The surface this nanobody covered on 5-carboxymethyl-2-hydroxymuconate isomerase from Nitrospirota was mostly β-strand, bordered by loops and a short helix, with hydrophobic side chains lying among charged and polar ones. Every structure and outcome here was computed, and none was tested in the lab.

Target: MPHVVIESTGELQAVYQAFAPMLQRTEGEIVKVQECYLAKSGREALLDAVVIEQGTARSFFIQLKRHETTITVRLLPATDPEKTPAVKKAMALVAGLIRKVYPASRYGKTNLQEYLESPVSM

Starting nanobody: QVQLVESGGGLVQAGGSLRLSCTASGRTSSILFMAWFRQAPGKERDRVSAIKWSDGNTWYHDSVKGRFTISRDNAKNTVYLQMNSLKPEDTAVYYCAALDLSSATFSDEYNYWGQGTQVTVSS

Modelled complex:
């Protein structure tokens, strides 16, 4: 299962407030993250994602969960898309947003290393 | 908080068609996805098709691609499953499900389920 752990004590409220729609277009591929929803607890968020590959659209949600010292980036099980490179790129865009909001954060455990721009940055 | 009612099931010959309907009522304003699931006797419940409420994007299980079409009527809070070229293996109870944001924490799975409607495809 694709995932990114981000080592941070930051709150998801700031990620939610910084969110703006994200679009990445490459040859034969479009990756969009179009909306962010924050749970009332402030400890969970959902990001509305669409990827288009070879004319086929995949629509799904990316789930953020805040723990004591980490934020996890996962695919929401209810919308469980096919795990294509484009879907993994959408998750990497969301991980990148968190790192932009919290520049002191670090990537922890992940199986998406090849999709992250700075996998060992501080 | 959300109630889902399916209709349109029945008995049909192989190669025939049926249209299922699912009407949502209650606090429907925060629905993100609606989906059709099916469960044959002795088998696990499988997702057949889904539609994202915000933009109408759809998903189909490979076994039904090209034969089934999910659609929505926003004014009626209703989703449909048009099932064409039906096969005996499509025989199942079909369930409507919704993923909704109304709880204090988000659910990992669909929050609301209909009672199911039987579809039987005879050979």
């Amino acid at each position: 299962m694709p995932h990114v752990v981000i080592e941070s004590t930051g709150e998801l409220q700031a990620v939610y407030q910084a969110f703006a729609p994200m679009l990445q277009r490459t040859e034969g591929e479009i990756v969009k993250v179009q909306e962010c929803y924050l749970a009332k607890s402030g400890r969970e968020a959902l990001l509305d994602a669409v990827v288009i590959e070879q004319g086929t659209a995949r629509s799904f949600f990316i789930q953020l969960k805040r723990h004591e010292t980490t934020i996890t980036v996962r695919l929401l099980p209810a919308t469980d898309p096919e795990k294509t490179p484009a879907v993994k790129k959408a998750m990497a865009l969301v991980a990148g947003l968190i790192r932009k909001v919290y520049p002191a954060s670090r990537y922890g455990k992940t199986n998406l290393q090849e999709y992250l721009e700075s996998p060992v940055s501080m | 908080q959300v109630q889902l009612v399916e209709s349109g099931g029945g008995l049909v010959q192989a190669g025939g068609s049926l249209r299922l309907s699912c009407t949502a009522s209650g606090r429907t304003s925060s629905i993100l996805f609606m989906a059709w699931f099916r469960q044959a006797p002795g088998k696990e419940r499988d997702r057949v098709s889904a539609i994202k409420w915000s933009d109408g994007n759809t998903w189909y299980h490979d076994s039904v691609k090209g034969r089934f079409t999910i659609s929505r009527d926003n004014a009626k809070n209703t989703v449909y499953l048009q099932m064409n070229s039906l096969k005996p293996e499509d025989t199942a109870v079909y369930y409507c499900a919704a993923l909704d944001l109304s709880s204090a924490t988000f659910s990992d799975e669909y929050n609301y389920w209909g009672q199911g409607t039987q579809v039987t495809v005879s050979s």

Numbering runs sequentially along each chain and follows no antibody scheme. Each variant was compared with the parent, the best design up to that point.

## Asp55→Asn

Asp55→Asn in the binder's CDR2 scored below the parent. The aspartate had only grazed target Val50 and Ser59, yet with its neutral amide counterpart the binder could not be placed reliably. Such light contacts did not explain the drop.

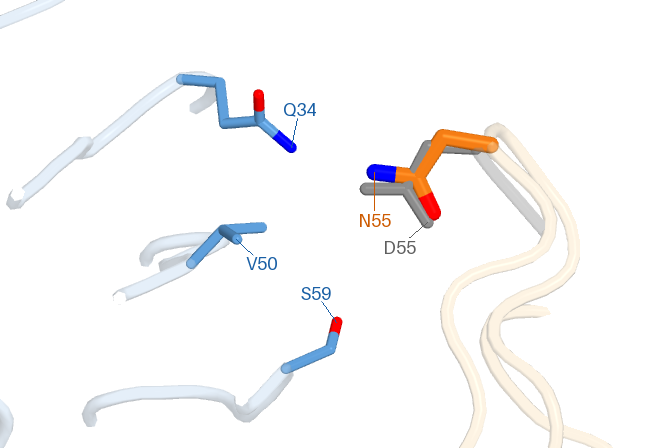
Asp55→Asn laid onto the parent's pose near target Gln34, Val50 and Ser59, with the old side chain gray, the new one orange and target residues blue. In every panel, a dashed line is a polar contact in that particular model; some don't hold up in repeat predictions, and the text doesn't count them.

## Asp55→Phe and Leu101→Asn

Asp55→Phe with Leu101→Asn left predicted affinity about unchanged. Phe55 lay against target Gln34 and Glu35, while Asn101 in CDR3 kept only a trace of the leucine's packing on target Tyr37. A gain may have offset a loss, or neither mattered much.

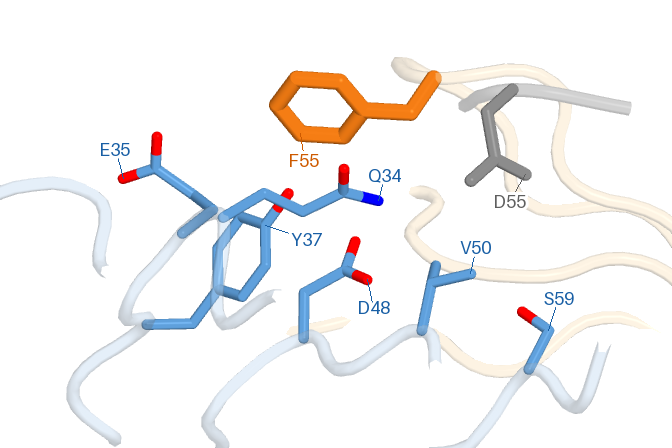
Asp55→Phe near target Gln34, Glu35, Val50 and Ser59.

## Lys52→Arg and Asp108→Lys

Lys52→Arg with Asp108→Lys was computed to be strongly unfavorable. In CDR2, Lys52 had formed a salt bridge with target Asp48, hydrogen-bonded to Ser59 and the Ala49 backbone, and packed against Ser59 and Phe61. In CDR3, Asp108 had rested on target Pro77. The variant had no dependable pose, so the damage could not be apportioned.

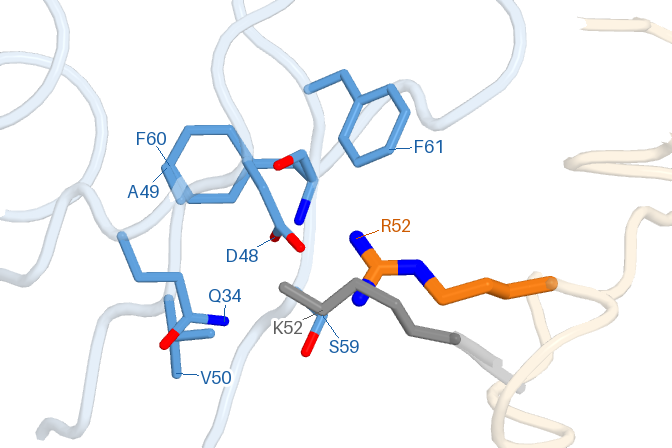
Lys52→Arg beside target Asp48, Ala49, Ser59 and Phe61.

## Ala104→Tyr and Phe106→Leu

Predicted affinity decreased with Ala104→Tyr and Phe106→Leu, both in CDR3. Phe106 had nestled among target Tyr37, Leu38, Ala39, Glu44, Ala45 and Leu46. Leucine kept only the packing on Glu44, and its backbone hydrogen bond moved from Glu44 to Lys65. Tyr104 hydrogen-bonded to target Glu44 and Gln63, away from the alanine's place near Ala39 to Ser41. Losing the ring may have unseated the loop, though the changes were not separated.

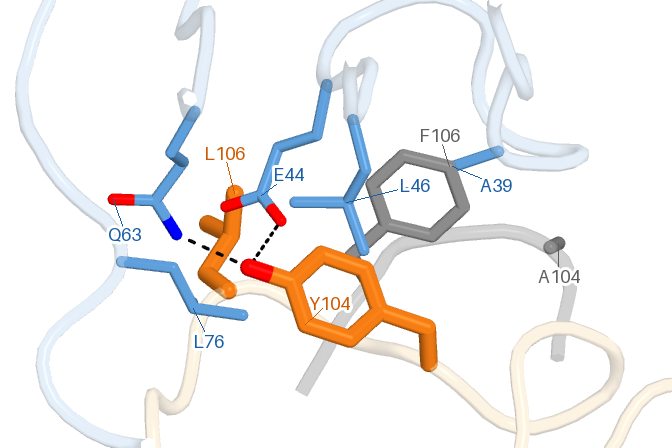
Phe106→Leu and Ala104→Tyr near target Ala39, Glu44, Leu46 and Gln63, with the old binder laid onto the new pose.

## Lys52→Phe and Asn111→His

The variant carrying Lys52→Phe and Asn111→His scored below the parent. Phe52 gave up the salt bridge to target Asp48 and packed against Ser59, Phe60, Phe61 and Thr79. Binder position 111 made no lasting target contact with either residue. This pair alone could not show which change was responsible.

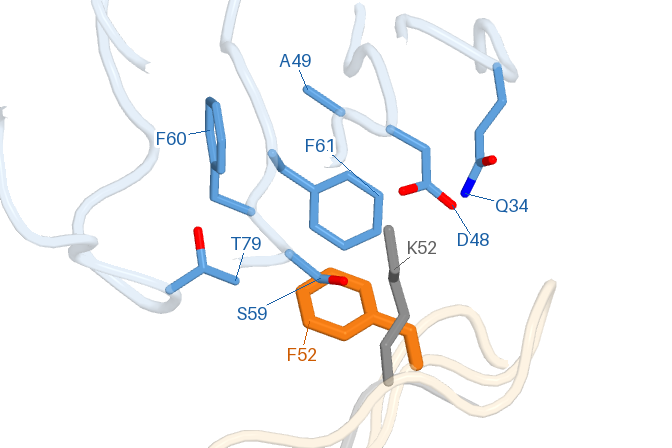
Lys52→Phe among target Asp48, Ser59, Phe60, Phe61 and Thr79.

## Tyr110→Trp

Tyr110→Trp in CDR3 was computed to be unfavorable. Both rings packed against target Ala78, so the contacts offered no clear reason. The larger indole may have fitted less comfortably beside the helix.

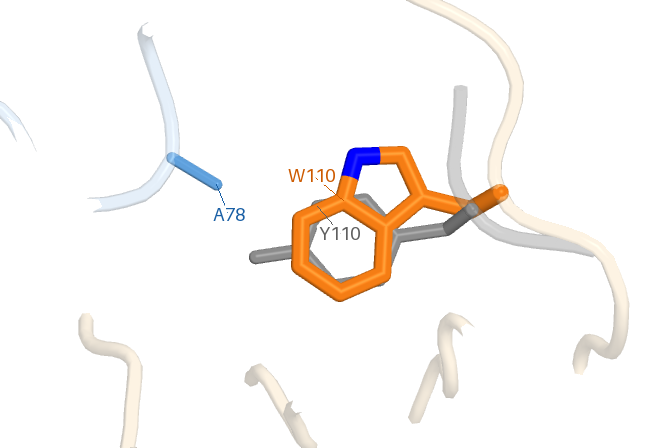
Tyr110→Trp at target Ala78, with the old binder laid onto the new pose.

## Lys52→Arg

On its own, Lys52→Arg decreased predicted affinity. The pose became uncertain even though the positive charge remained. Arginine's broad guanidinium group probably could not fit where lysine had reached target Asp48, Ala49 and Ser59.

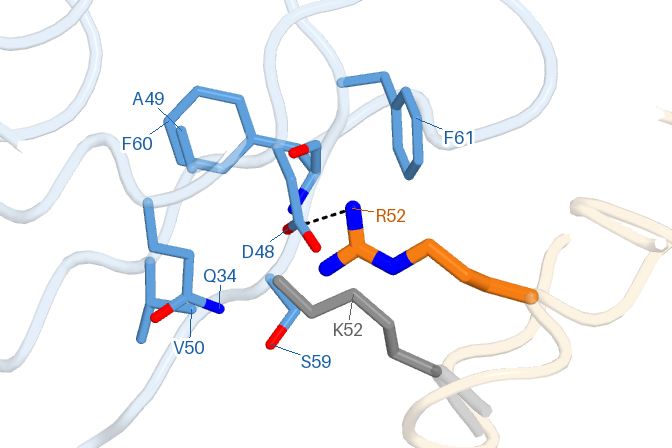
Lys52→Arg near target Asp48, Ala49, Val50, Ser59 and Phe61.

## Asp108→Leu

Asp108→Leu scored below the parent. The aspartate's packing on target Pro77 might seem replaceable by a hydrophobe, but no convincing pose emerged. With target Gln63 and Lys65 nearby, the site may have needed the carboxylate.

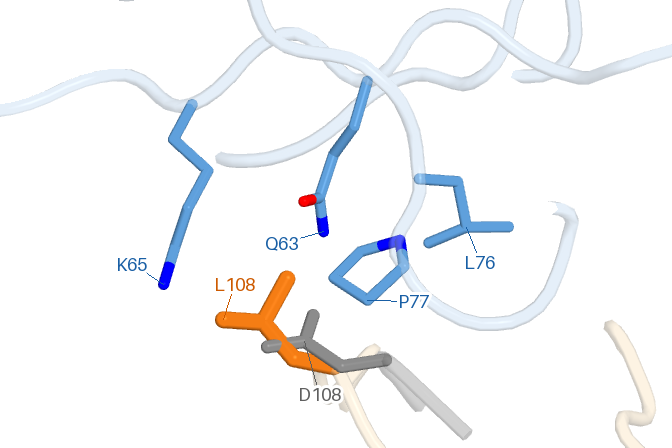
Asp108→Leu near target Gln63, Lys65, Leu76 and Pro77.

## Leu99→Tyr

Predicted affinity increased sharply with Leu99→Tyr in CDR3. Leucine had just brushed target Leu76, whereas tyrosine packed against Leu46, Leu76 and Ala78. The longer, flat side chain apparently filled a hydrophobic gap between strands and helix. Framework Arg47 also gained a hydrogen bond to the target's Thr79 backbone. This variant became the parent.

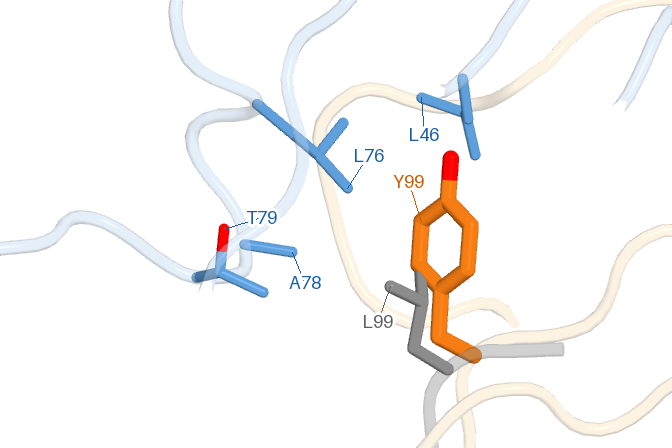
Leu99→Tyr among target Leu46, Leu76, Ala78 and Thr79.

## Leu101→Val and Ala104→Tyr

Leu101→Val with Ala104→Tyr scored above the parent, and both were carried forward. Valine only skimmed target Tyr37 and Leu46, where leucine had packed on Tyr37. Ala104 already made backbone hydrogen bonds to target Ser41; tyrosine extended the backbone pairing to Lys40 and lay against both residues. Binder Thr105 lost its packing on target Glu44. Either the added contact or a better fit for the smaller valine could have helped.

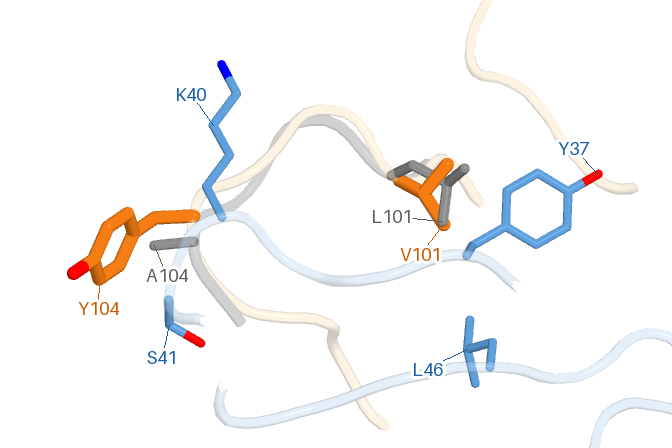
Ala104→Tyr and Leu101→Val beside target Tyr37, Lys40, Ser41 and Leu46.

## Asp108→Lys

Asp108→Lys scored far below the parent. In this background, Asp108 formed a salt bridge with target Lys65 and a hydrogen bond with Gln63. Lysine lost both, while keeping the packing on Pro77 and the backbone bond to Ala78. Together with the leucine result, this pointed to a need for negative charge, with repulsion from Lys65 probably adding to the penalty.

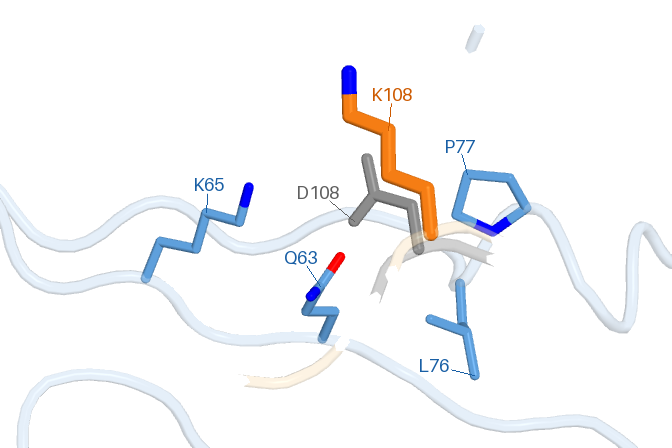
Asp108→Lys near target Gln63, Lys65, Leu76 and Pro77.

## Asn57→Arg

Asn57→Arg in CDR2 was computed to be unfavorable. Asparagine had rested against target Ser59; arginine hydrogen-bonded to it, packed on Val50 and made a salt bridge with Asp48. However, binder Lys52 lost its bond to Ser59 and picked up target Glu35, and binder Tyr110 lost its bond to the Ala78 backbone. The new salt bridge seemingly cost more in rearrangement than it returned.

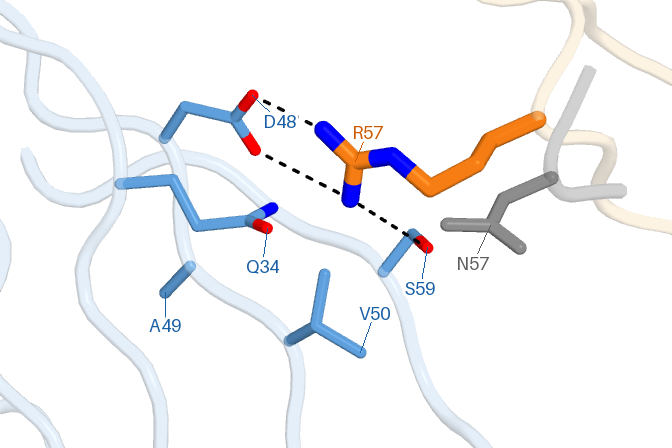
Asn57→Arg near target Asp48, Val50 and Ser59.

## Lys52→Phe

Lys52→Phe alone increased predicted affinity and gave the next parent. The ring traded lysine's bonds to target Asp48 and Ser59 for packing on Ser59, Phe61 and Thr79. Neighboring binder residues took over the polar partners: Ser54 bonded to Asp48, and Asp55 and Asn57 to Ser59. That plausibly made the salt bridge dispensable. The earlier loss with Phe52 could have reflected either His111 or the different CDR3 of that parent.

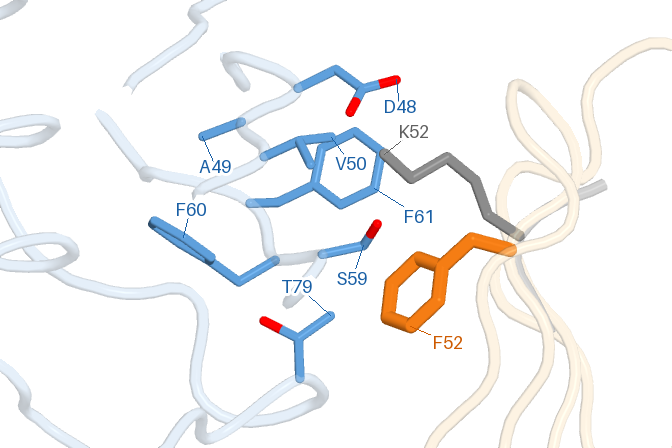
Lys52→Phe among target Asp48, Ser59, Phe61 and Thr79.

## Ser107→Tyr

Ser107→Tyr in CDR3 scored level with the parent and was not kept. Both side chains made only glancing contact with target Gln63 and Leu76, so the ring found little to bury. Binder Phe106 lost its backbone bond to target Glu44 without evident cost.

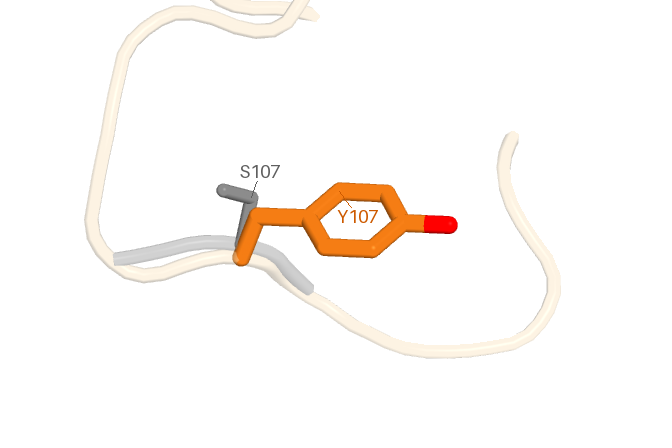
Ser107→Tyr, with no target residue close enough to be drawn.

## Phe106→Tyr

Phe106→Tyr was computed to be neutral, so phenylalanine stayed. Tyrosine occupied the same target pocket and hydrogen-bonded to the Leu38 and Ala39 backbone, while the bond to Glu44 disappeared. The new bonds may only have repaid the cost of taking a hydroxyl out of water.

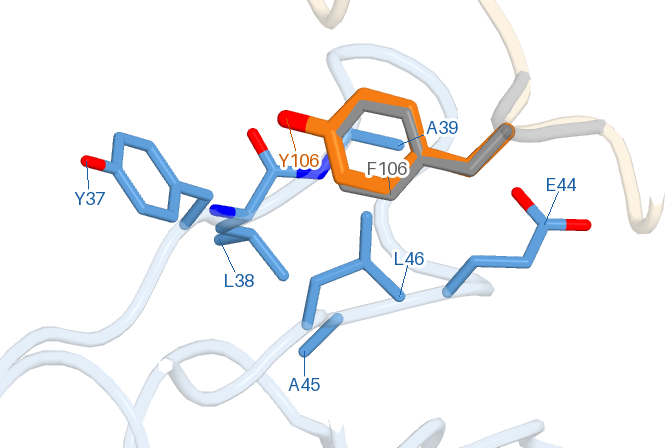
Phe106→Tyr among target Tyr37, Leu38, Ala39, Glu44, Ala45 and Leu46.

## Tyr104→Ala

Reverting with Tyr104→Ala made no real difference to predicted affinity, and the parent stood. Alanine lost the side-chain packing and the backbone bond to target Lys40 but retained the bonds to Ser41. This suggested that Val101 had supplied the earlier paired gain, although the background now included Phe52.

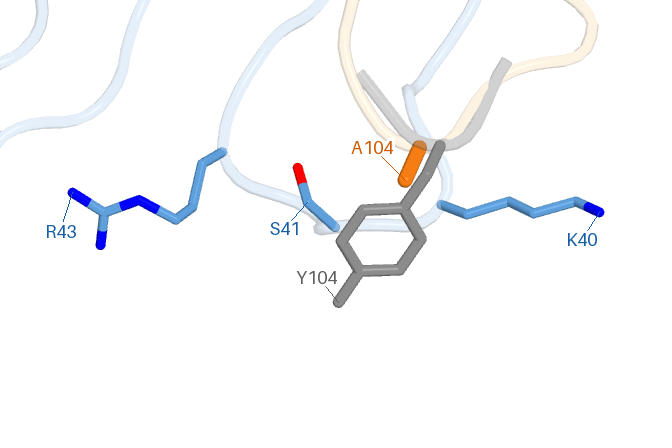
Tyr104→Ala beside target Lys40, Ser41 and Arg43.

## Ser103→Ala

Ser103→Ala in CDR3 scored about the same as the parent and was not adopted. Either residue scarcely reached target Lys40, so the hydroxyl seemed to contribute little.

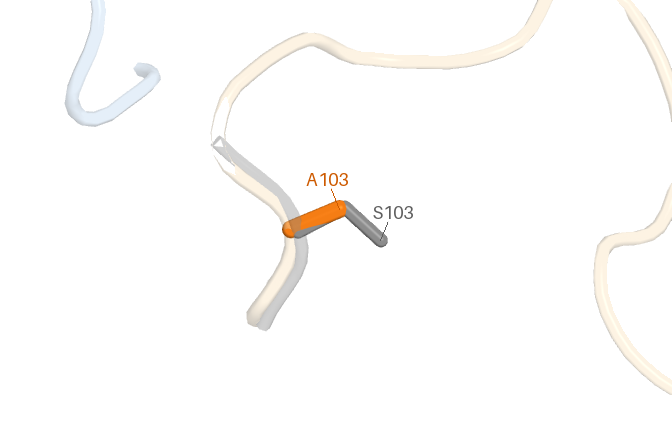
Ser103→Ala, with no target residue near enough to be shown.

## Tyr104→Glu

Predicted affinity held steady with Tyr104→Glu, leaving tyrosine in place. Glutamate packed against target Lys40 and Ser41 and kept the backbone bonds to Ser41, but formed no salt bridge with Lys40. Similar results for tyrosine, alanine and glutamate implied that this position worked mainly through its backbone.

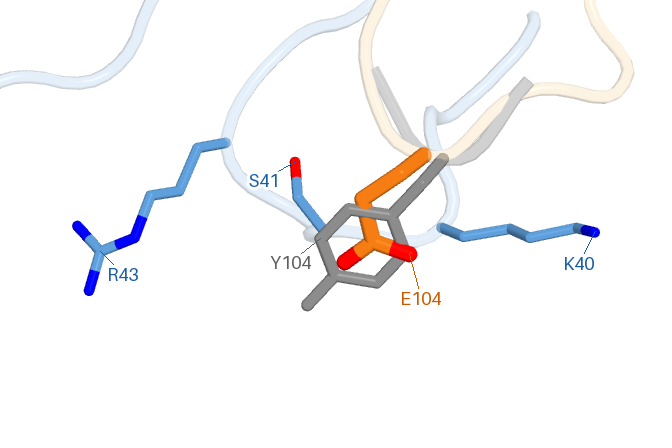
Tyr104→Glu beside target Lys40, Ser41 and Arg43.

## The resulting design

The best design combined Lys52→Phe, Leu99→Tyr, Leu101→Val and Ala104→Tyr. It scored far above the starting nanobody, with a confidently predicted interface.

Final nanobody: QVQLVESGGGLVQAGGSLRLSCTASGRTSSILFMAWFRQAPGKERDRVSAIFWSDGNTWYHDSVKGRFTISRDNAKNTVYLQMNSLKPEDTAVYYCAAYDVSSYTFSDEYNYWGQGTQVTVSS

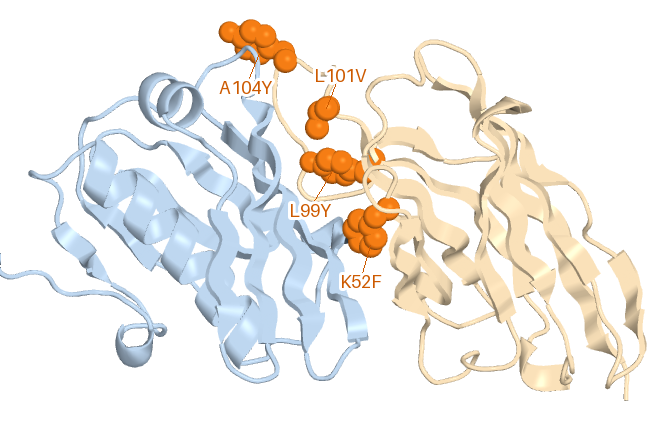
The whole final complex, with the target pale blue, the binder pale orange and side chains that differ from the start as orange spheres.

## What this target wants

The predictions favored aromatic rings on the hydrophobic patches: tyrosine at binder position 99 against target Leu46, Leu76 and Ala78, and phenylalanine or tyrosine at 106 beside Tyr37 and Leu46. With the improved CDR3, they also favored phenylalanine at 52 against target Phe61, with small polar CDR2 neighbors satisfying Asp48 and Ser59. The key charge was binder Asp108, facing target Lys65 and Gln63.

Binder Leu32, Phe33 and Arg47 supported the modelled interface but were never varied. Valine was probably preferable to leucine at 101, while 103, 104 and 107 tolerated the replacements tried. The predictions argued against leucine or lysine at 108, arginine at 52 or 57, asparagine at 55, tryptophan at 110 and, less certainly, losing the ring at 106.